Designing a nanobody against cystatin-B

This site on cystatin-B from Polypteridae poses a mixed chemical problem. Nonpolar side chains lie among charged and polar groups, spread over a helix, strands and loops. A binder has to cover the greasy surfaces while offering partners to the polar groups it shields from water.

Target sequence: MDEVCGGWTAVKPADDHVKAICNQAQHDVEKQEGKHYQEFLALKYRSQLVNGTNYLIEVQVAHNECLHLKIHQSLPCYGNQTKVTGVQKKKPSDELHVF

Starting nanobody (VHH): QVQLQESGGGLVQAGGSLRLSCAASGRTGSIHLFGWFRQAPGKEREFVTAILSDGDSTNYADSVKGRFTISRDNAKNTAYLQMNSLKPEDTAVYYCAGRALNPDNSNKWDDYWGQGTQVTVSS

A model of the two together, with the target as the first chain:
Amino acid sequence: MDEVCGGWTAVKPADDHVKAICNQAQHDVEKQEGKHYQEFLALKYRSQLVNGTNYLIEVQVAHNECLHLKIHQSLPCYGNQTKVTGVQKKKPSDELHVF
Amino acid sequence: QVQLQESGGGLVQAGGSLRLSCAASGRTGSIHLFGWFRQAPGKEREFVTAILSDGDSTNYADSVKGRFTISRDNAKNTAYLQMNSLKPEDTAVYYCAGRALNPDNSNKWDDYWGQGTQVTVSS
Repeated sequence: MDEVCGGWTAVKPADDHVKAICNQAQHDVEKQEGKHYQEFLALKYRSQLVNGTNYLIEVQVAHNECLHLKIHQSLPCYGNQTKVTGVQKKKPSDELHVF
Repeated sequence: QVQLQESGGGLVQAGGSLRLSCAASGRTGSIHLFGWFRQAPGKEREFVTAILSDGDSTNYADSVKGRFTISRDNAKNTAYLQMNSLKPEDTAVYYCAGRALNPDNSNKWDDYWGQGTQVTVSS
């Protein structure tokens, strides 16, 4: 059962801003996971506007292999810093759930 | 470069309303986030409200909830702040902020600020 929770949007296809967030995050994700990804393609996402913006992004890293990333981007007056706050290994068939 | 221009500020009596606008121009892609911040004399700049490009994802500071409404018109690349039931405590310079991809590097975000517009609420 899909659930929209805590002011998160429904799932949307990745757009230019999410692709940029994903590309900036790749190095940190590889460091945390101890793995280099030849493919790192943002597919879809949910977002939540709080004090900053939280993103939950599905990223394709190989055929039939995805990550679900949680990333925070700060509000303008606090800079435009991004931080990877969660990584889960997933398959394309897995739903993009809030975590 | 992106330029943000605020308008709509002025003097209003307590209980009154004002509508601020923030128009983005220049080498813009889509403005991902518009935000309004304010700074009263002798105080730090504080968050008022923000809206994402979907036009529906918003957040408001507790001090303005129920009185202020943010909206945006993506075709005009403009954000609006409807301020109702104004109080003397709302007196401040109001700044618009925008976040967009850097036009020369699609992996970077830039934050832009307007020059500010004065809102004065008299009792």

All structures and outcomes here come from computational prediction and assessment of the interface, not from measurement. Residues are numbered sequentially along each chain, without an antibody numbering scheme. Every change is made in the binder, whose binding loops are CDR1, CDR2 and CDR3, and each variant is compared with the parent, the best design so far.

1. Q: In CDR1, Leu33 rests against the target's Pro76. What happens with valine in place of Leu33? A: Predicted affinity falls sharply, and the parent stays. No reliable bound arrangement emerges. Valine is also nonpolar, but it is shorter and branches nearer the backbone, so it may fail to reach the proline.

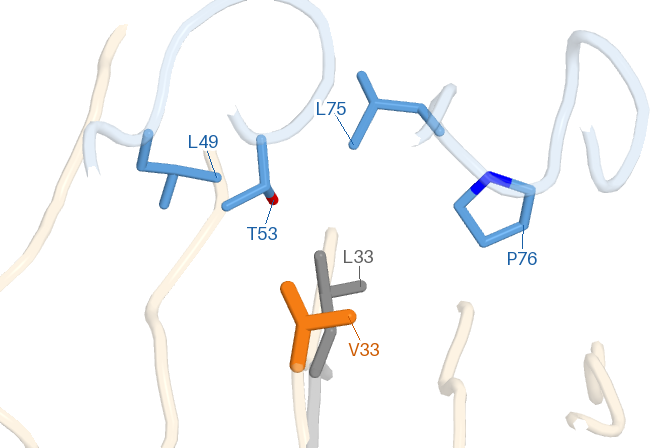
Valine in place of Leu33, with the old side chain gray, the new one orange, and target residues Leu49, Thr53, Leu75 and Pro76 blue. These views use one predicted model apiece and draw its polar contacts as dashes; the text goes by what most predictions agree on, which may be fewer bonds.

2. Q: Asp110 in CDR3 only grazes the target's Asn80. What does serine in place of Asp110 do? A: The modelled interface is about as good as before, and the change is not kept. Serine makes the same marginal contact, which suggests that the negative charge contributes little here.

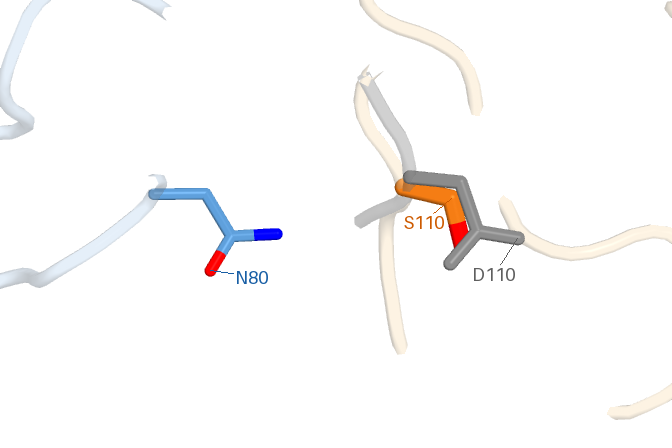
Serine in place of Asp110, beside the target's Asn80.

3. Q: Arg99 in CDR3 lies against the target's Gln73 and Pro76 and hydrogen-bonds to the backbone of Ser74 and Gly79. How does serine in place of Arg99 fare? A: The modelled interface deteriorates greatly, so arginine stays. The variant cannot be placed on the target with confidence. Serine is probably too short to reach that loop's backbone or cover its proline.

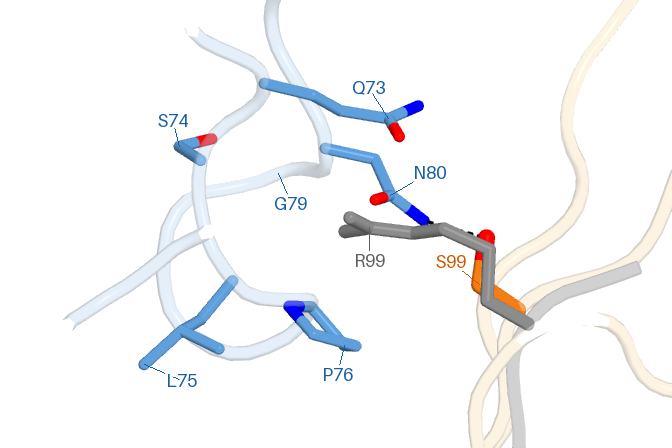
Serine in place of Arg99, with target residues Gln73, Ser74, Pro76 and Gly79.

4. Q: Trp109 in CDR3 covers His17, Ala20 and Ile21 on the target's helix, and its backbone hydrogen-bonds to the target's Asn80. What follows from isoleucine in place of Trp109? A: Predicted affinity rises, and this variant becomes the parent. Isoleucine keeps all those contacts, although the binder's Asn107 stops packing against the target's Asn23. A compact aliphatic group may fit this helix face more comfortably than a broad ring.

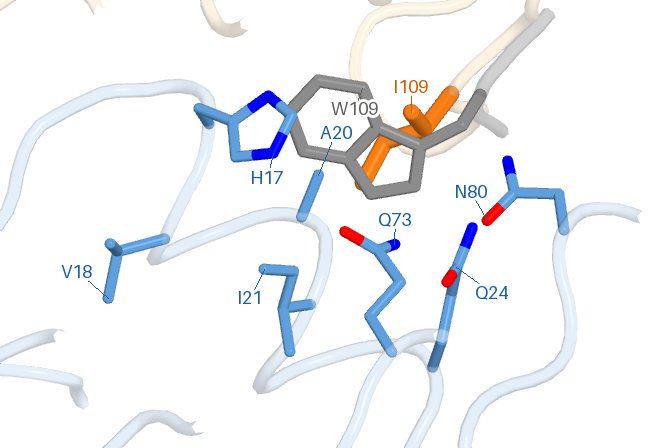
Isoleucine in place of Trp109, with target residues His17, Ala20, Ile21 and Asn80.

5. Q: Asn107 in CDR3 hydrogen-bonds to the target's Asn23 and, through its own backbone, to Gln24. What about threonine in place of Asn107? A: Predicted affinity holds roughly level, and the parent is retained. Threonine loses both bonds but leans on Asn23, so packing may compensate for them.

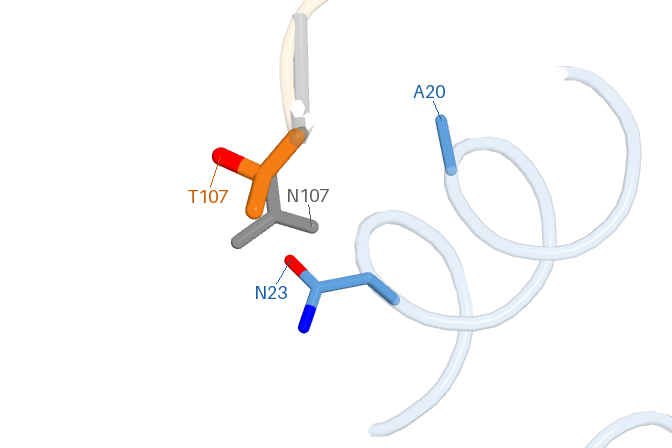
Threonine in place of Asn107, near the target's Ala20 and Asn23.

6. Q: Gly29 in CDR1 has no lasting target contact. In CDR3, Arg99 now touches the target's His17, Gln73 and Pro76 and hydrogen-bonds to Gln73 and the Ser74 backbone, while Asp111 meets the target's Pro76 and Asn80. What comes of phenylalanine in place of Gly29, glutamine in place of Arg99 and asparagine in place of Asp111? A: The modelled interface improves, and all three changes carry forward. Phe29 finds no steady partner. Gln99 keeps the Ser74 bond, Asn111 bonds to the target's Gly79 backbone, and both touch Pro76. The binder's Leu52 and Asn107 gain packing against the target's Thr53 and Asn23, respectively, and the backbone bond to its Gln24 passes from Asn107 to Ile109. Neutral amides may suit the target loop's backbone, but no single change can be credited.

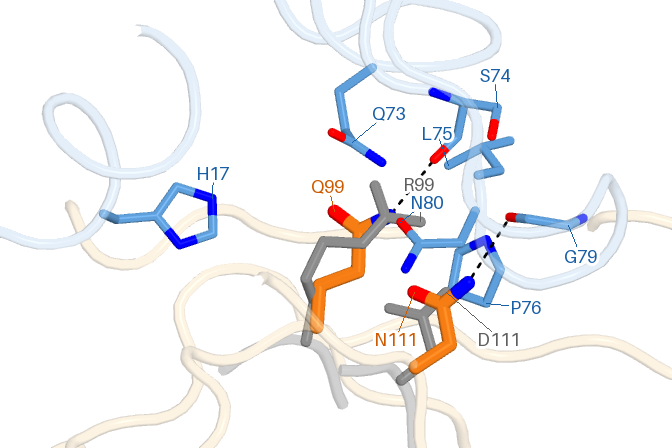
Glutamine in place of Arg99 and asparagine in place of Asp111, with target residues Gln73, Ser74, Pro76 and Gly79.

7. Q: Gln99 bonds to the target's Ser74 backbone and touches Pro76. What is the effect of aspartate in place of Gln99? A: Predicted affinity falls, so glutamine stays. Aspartate trades both contacts for a hydrogen bond to the target's Asn80, and several other contacts shift. Its shorter, charged side chain lacks a hydrogen-bond donor, which probably makes it a poor partner for the loop backbone.

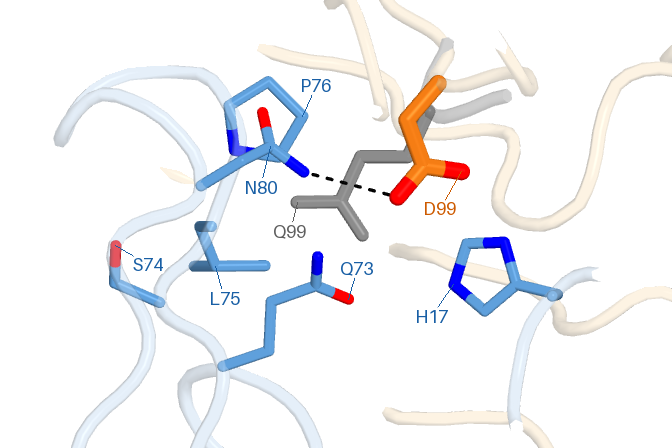
Aspartate in place of Gln99, with target residues Ser74, Pro76 and Asn80.

8. Q: Asp54 in CDR2 forms a salt bridge with the target's Lys12. In CDR3, Leu101 lies on the target's Asp16 and His17, and Ser106 brushes its Ala20. What happens with threonine in place of Asp54, tyrosine in place of Leu101 and threonine in place of Ser106? A: The modelled interface deteriorates severely, and none is kept. No dependable complex is predicted. Removing the charge that pairs with Lys12 or crowding the helix could be responsible, but the effects cannot be separated.

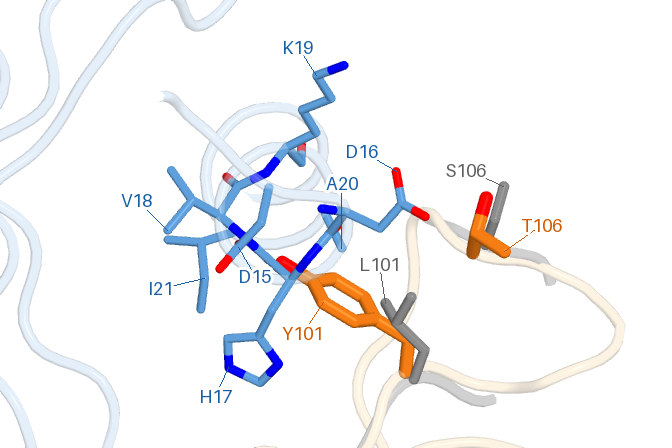
Tyrosine in place of Leu101 and threonine in place of Ser106, laid onto the parent's pose near target residues Asp16, His17 and Ala20.

9. Q: Asn59 in CDR2 contacts the target's Leu49 and Val50 and hydrogen-bonds to the Val50 backbone. How does aspartate in place of Asn59 compare? A: Predicted affinity is essentially unchanged, and asparagine stays. Aspartate keeps Leu49 and bonds to the target's Asn51 backbone instead, while some packing elsewhere is lost. One backbone bond may substitute for the other.

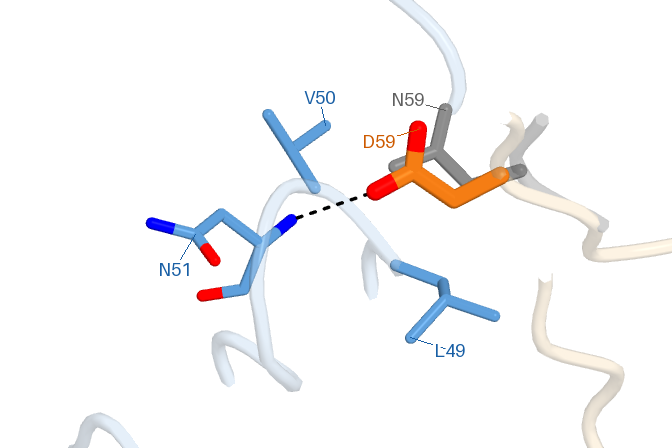
Aspartate in place of Asn59, with target residues Leu49, Val50 and Asn51.

10. Q: Ile109 sits on the target's His17, Ala20 and Ile21, and its backbone bonds to Gln24 and Asn80. What does phenylalanine in place of Ile109 bring? A: Predicted affinity falls steeply, and isoleucine remains. Phenylalanine touches all those residues, but the backbone bonds vanish, as does the bond from the binder's Asn111 to the target's Gly79. The ring probably displaces CDR3. Shape seems to matter more than size, since the larger tryptophan keeps the Asn80 bond.

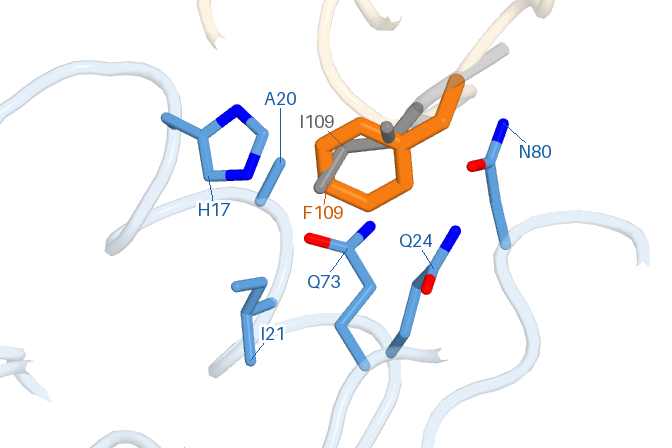
Phenylalanine in place of Ile109, with target residues His17, Ala20, Ile21, Gln24 and Asn80.

11. Q: Ser106 makes only glancing contact with the target's Ala20. What results from glutamine in place of Ser106? A: The modelled interface is much the same, and the parent stands. Glutamine also just skims Ala20, so its extra length probably extends into solvent.

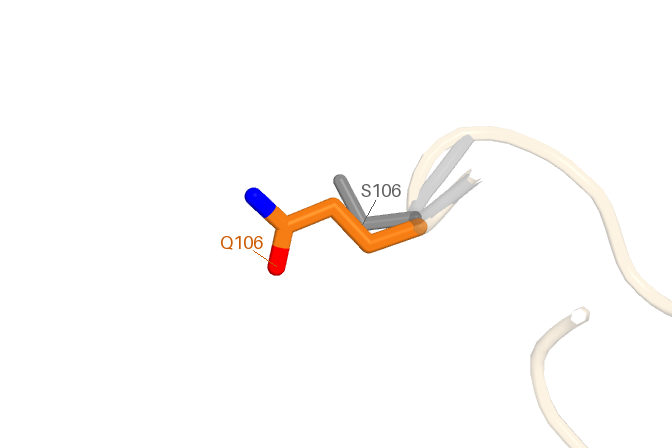
Glutamine in place of Ser106, with no target residue close enough to be drawn.

12. Q: Ala100 in CDR3 has no consistent contact with the target. What happens with glycine in place of Ala100? A: The modelled interface improves, making this variant the parent. Glycine lightly touches the target's His17, which the binder's Leu101 no longer covers, and Ile109 gains packing against the target's Gln24. Removing the methyl group may give CDR3 the room or flexibility to settle against the helix.

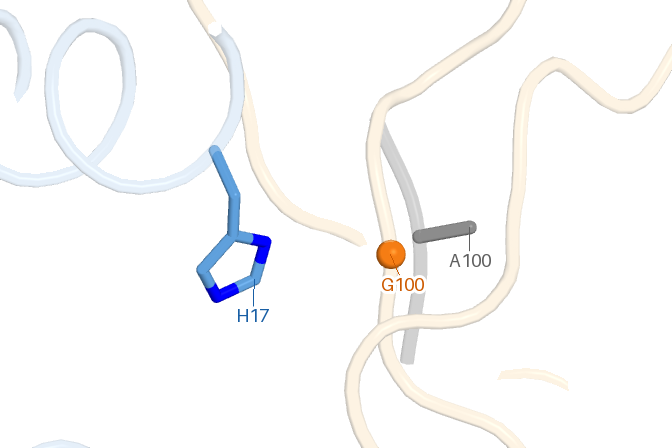
Glycine in place of Ala100, near the target's His17.

13. Q: His32 in CDR1 touches the target's His17 and hydrogen-bonds to its Tyr55. Ala50 in CDR2 and Ser106 scarcely reach the target's Leu49 and Ala20, respectively. How do glutamine in place of His32, methionine in place of Ala50 and histidine in place of Ser106 fare? A: There is a large fall in predicted affinity, and the parent stays. Gln32 keeps His17 but loses the Tyr55 bond, Met50 contacts the target's Leu49 and Leu75, and His106 has no steady partner. The binder's Phe47 loses Leu75, and Asn59 loses its bond to the target's Val50. Lost bonds or crowding by methionine may explain this, though neither is tested alone.

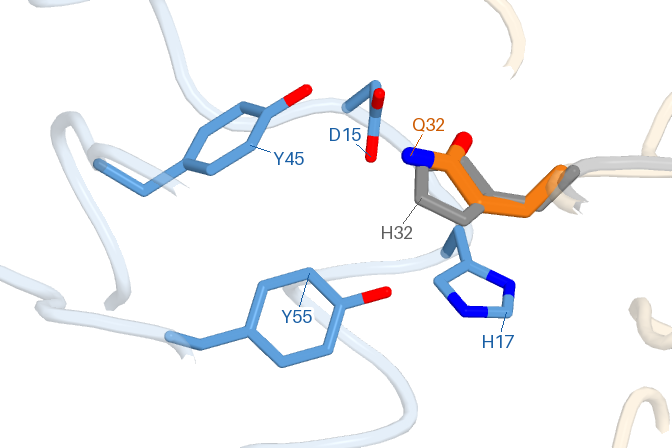
Glutamine in place of His32, with target residues His17, Tyr45 and Tyr55.

14. Q: Leu52 in CDR2 covers the target's Leu49 and Thr53, and Gly100 grazes its His17. Ile109 lies along the target's helix, with backbone bonds to Gln24 and Asn80. What follows from serine in place of Leu52, aspartate in place of Gly100 and threonine in place of Ile109? A: The modelled interface deteriorates sharply, and the changes are dropped. The prediction settles on no trustworthy binding position. Polar replacements plausibly weaken both nonpolar patches, and aspartate may hinder the loop, but their shares are unknown.

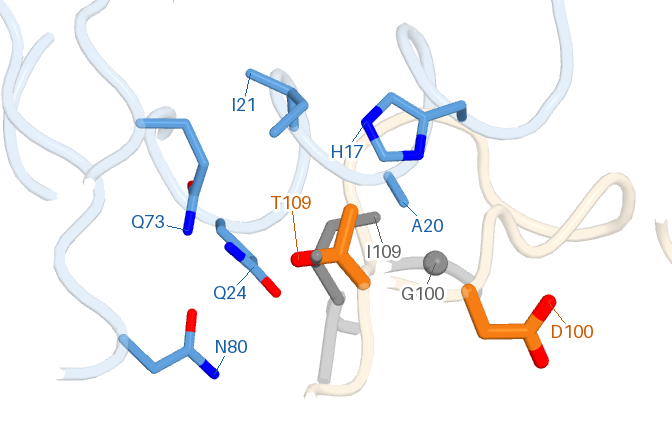
Threonine in place of Ile109 and aspartate in place of Gly100, laid onto the parent's pose near target residues His17, Ala20, Ile21 and Gln24.

15. Q: Leu33 meets the target's Pro76, while Ala50 and Gly100 lightly touch its Leu49 and His17, respectively. What about isoleucine in place of Leu33, serine in place of Ala50 and tyrosine in place of Gly100? A: Predicted affinity falls a long way, leaving the parent as it is. The complex is too uncertain to yield contacts. Isoleucine branches near the backbone as valine does, and tyrosine adds bulk where glycine outperforms alanine, so either may contribute, as may the serine.

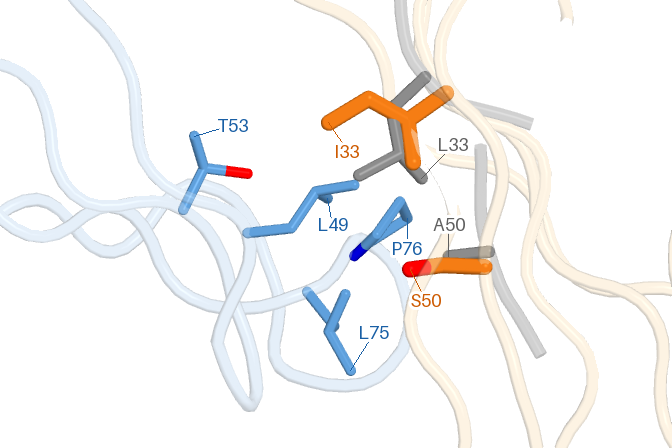
Isoleucine in place of Leu33 and serine in place of Ala50, with target residues Leu49, Thr53, Leu75 and Pro76.

16. Q: Asp54 pairs with the target's Lys12, Thr58 in CDR2 skims its Cys5 and Leu49, and Ser106 brushes its Ala20. What comes of tyrosine in place of Asp54, tryptophan in place of Thr58 and tyrosine in place of Ser106? A: The modelled interface deteriorates, and the parent is kept. Tyr54 rests on Lys12 without a salt bridge, while Trp58 and Tyr106 remain peripheral. The binder's Asp56 takes over the pairing with Lys12 and touches the target's Thr9. The binder's Ser57 gains a bond to the Leu49 backbone, but Asn59 loses its bond to the target's Val50. This rearrangement may compensate only partly, and no one change can be blamed.

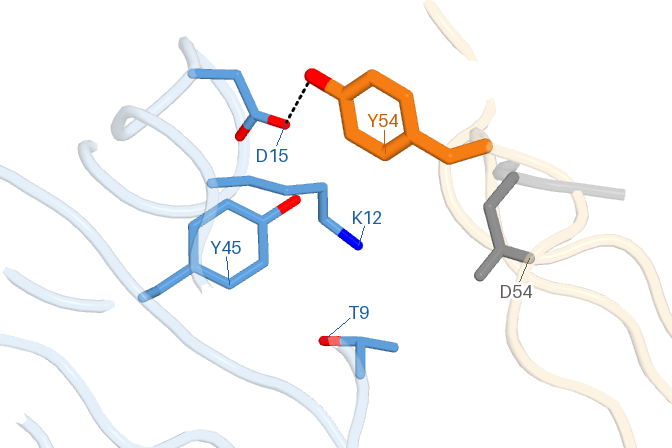
Tyrosine in place of Asp54, with target residues Thr9, Lys12, Asp15 and Tyr45.

17. Q: Thr58 has only faint contact with the target's Cys5 and Leu49. What does asparagine in place of Thr58 do? A: Predicted affinity falls, so threonine stays. Asparagine still grazes Leu49, and these slight contacts do not explain the result.

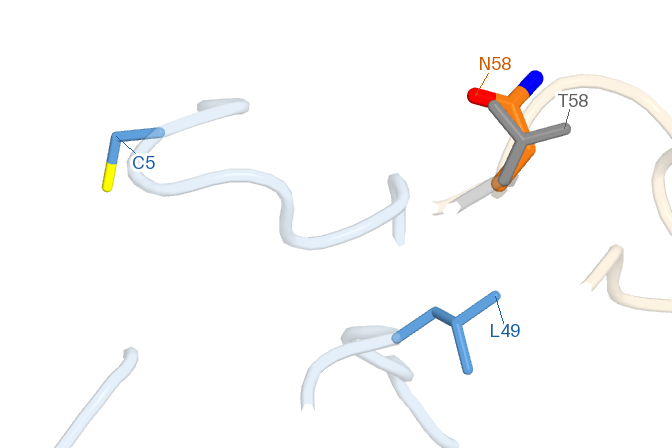
Asparagine in place of Thr58, near the target's Cys5 and Leu49.

The best design overall is variant 12, whose predicted affinity is far above that of the start and whose interface is modelled with confidence. It carries Phe29, Gln99, Gly100, Ile109 and Asn111.

Final sequence: QVQLQESGGGLVQAGGSLRLSCAASGRTFSIHLFGWFRQAPGKEREFVTAILSDGDSTNYADSVKGRFTISRDNAKNTAYLQMNSLKPEDTAVYYCAGQGLNPDNSNKIDNYWGQGTQVTVSS

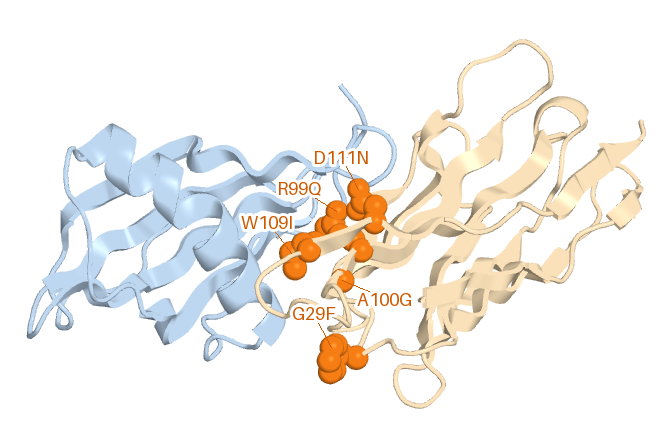
The whole final complex, with the target pale blue, the binder pale orange and the side chains that differ from the start as orange spheres.

What does this target want from a binder? The predictions favor nonpolar cover for its Leu75, Pro76 and Cys77, supplied by the binder's Leu33 and Ala97 and by framework residues Phe37, Phe47 and Trp113. Of these, only Leu33 is varied. Beside that cover they favor hydrogen-bond donors that reach the target's Ser74 and Gly79 backbone, here Gln99 and Asn111, whose benefit is seen only jointly and with Phe29. Against the target's helix they favor aliphatic isoleucine at binder position 109, with glycine at 100.

The best model also keeps the binder's His32 bonded to the target's Tyr55, Leu52 on its Leu49 and Thr53, and acidic Asp54 paired with its Lys12, although these positions are changed only in combinations. Binder positions 59, 106, 107 and 110 each tolerate the single change tried. The predictions disfavor valine at 33, short side chains at 99, aromatic rings at 109 and asparagine at 58, and they warn against gaining packing at the expense of backbone hydrogen bonds.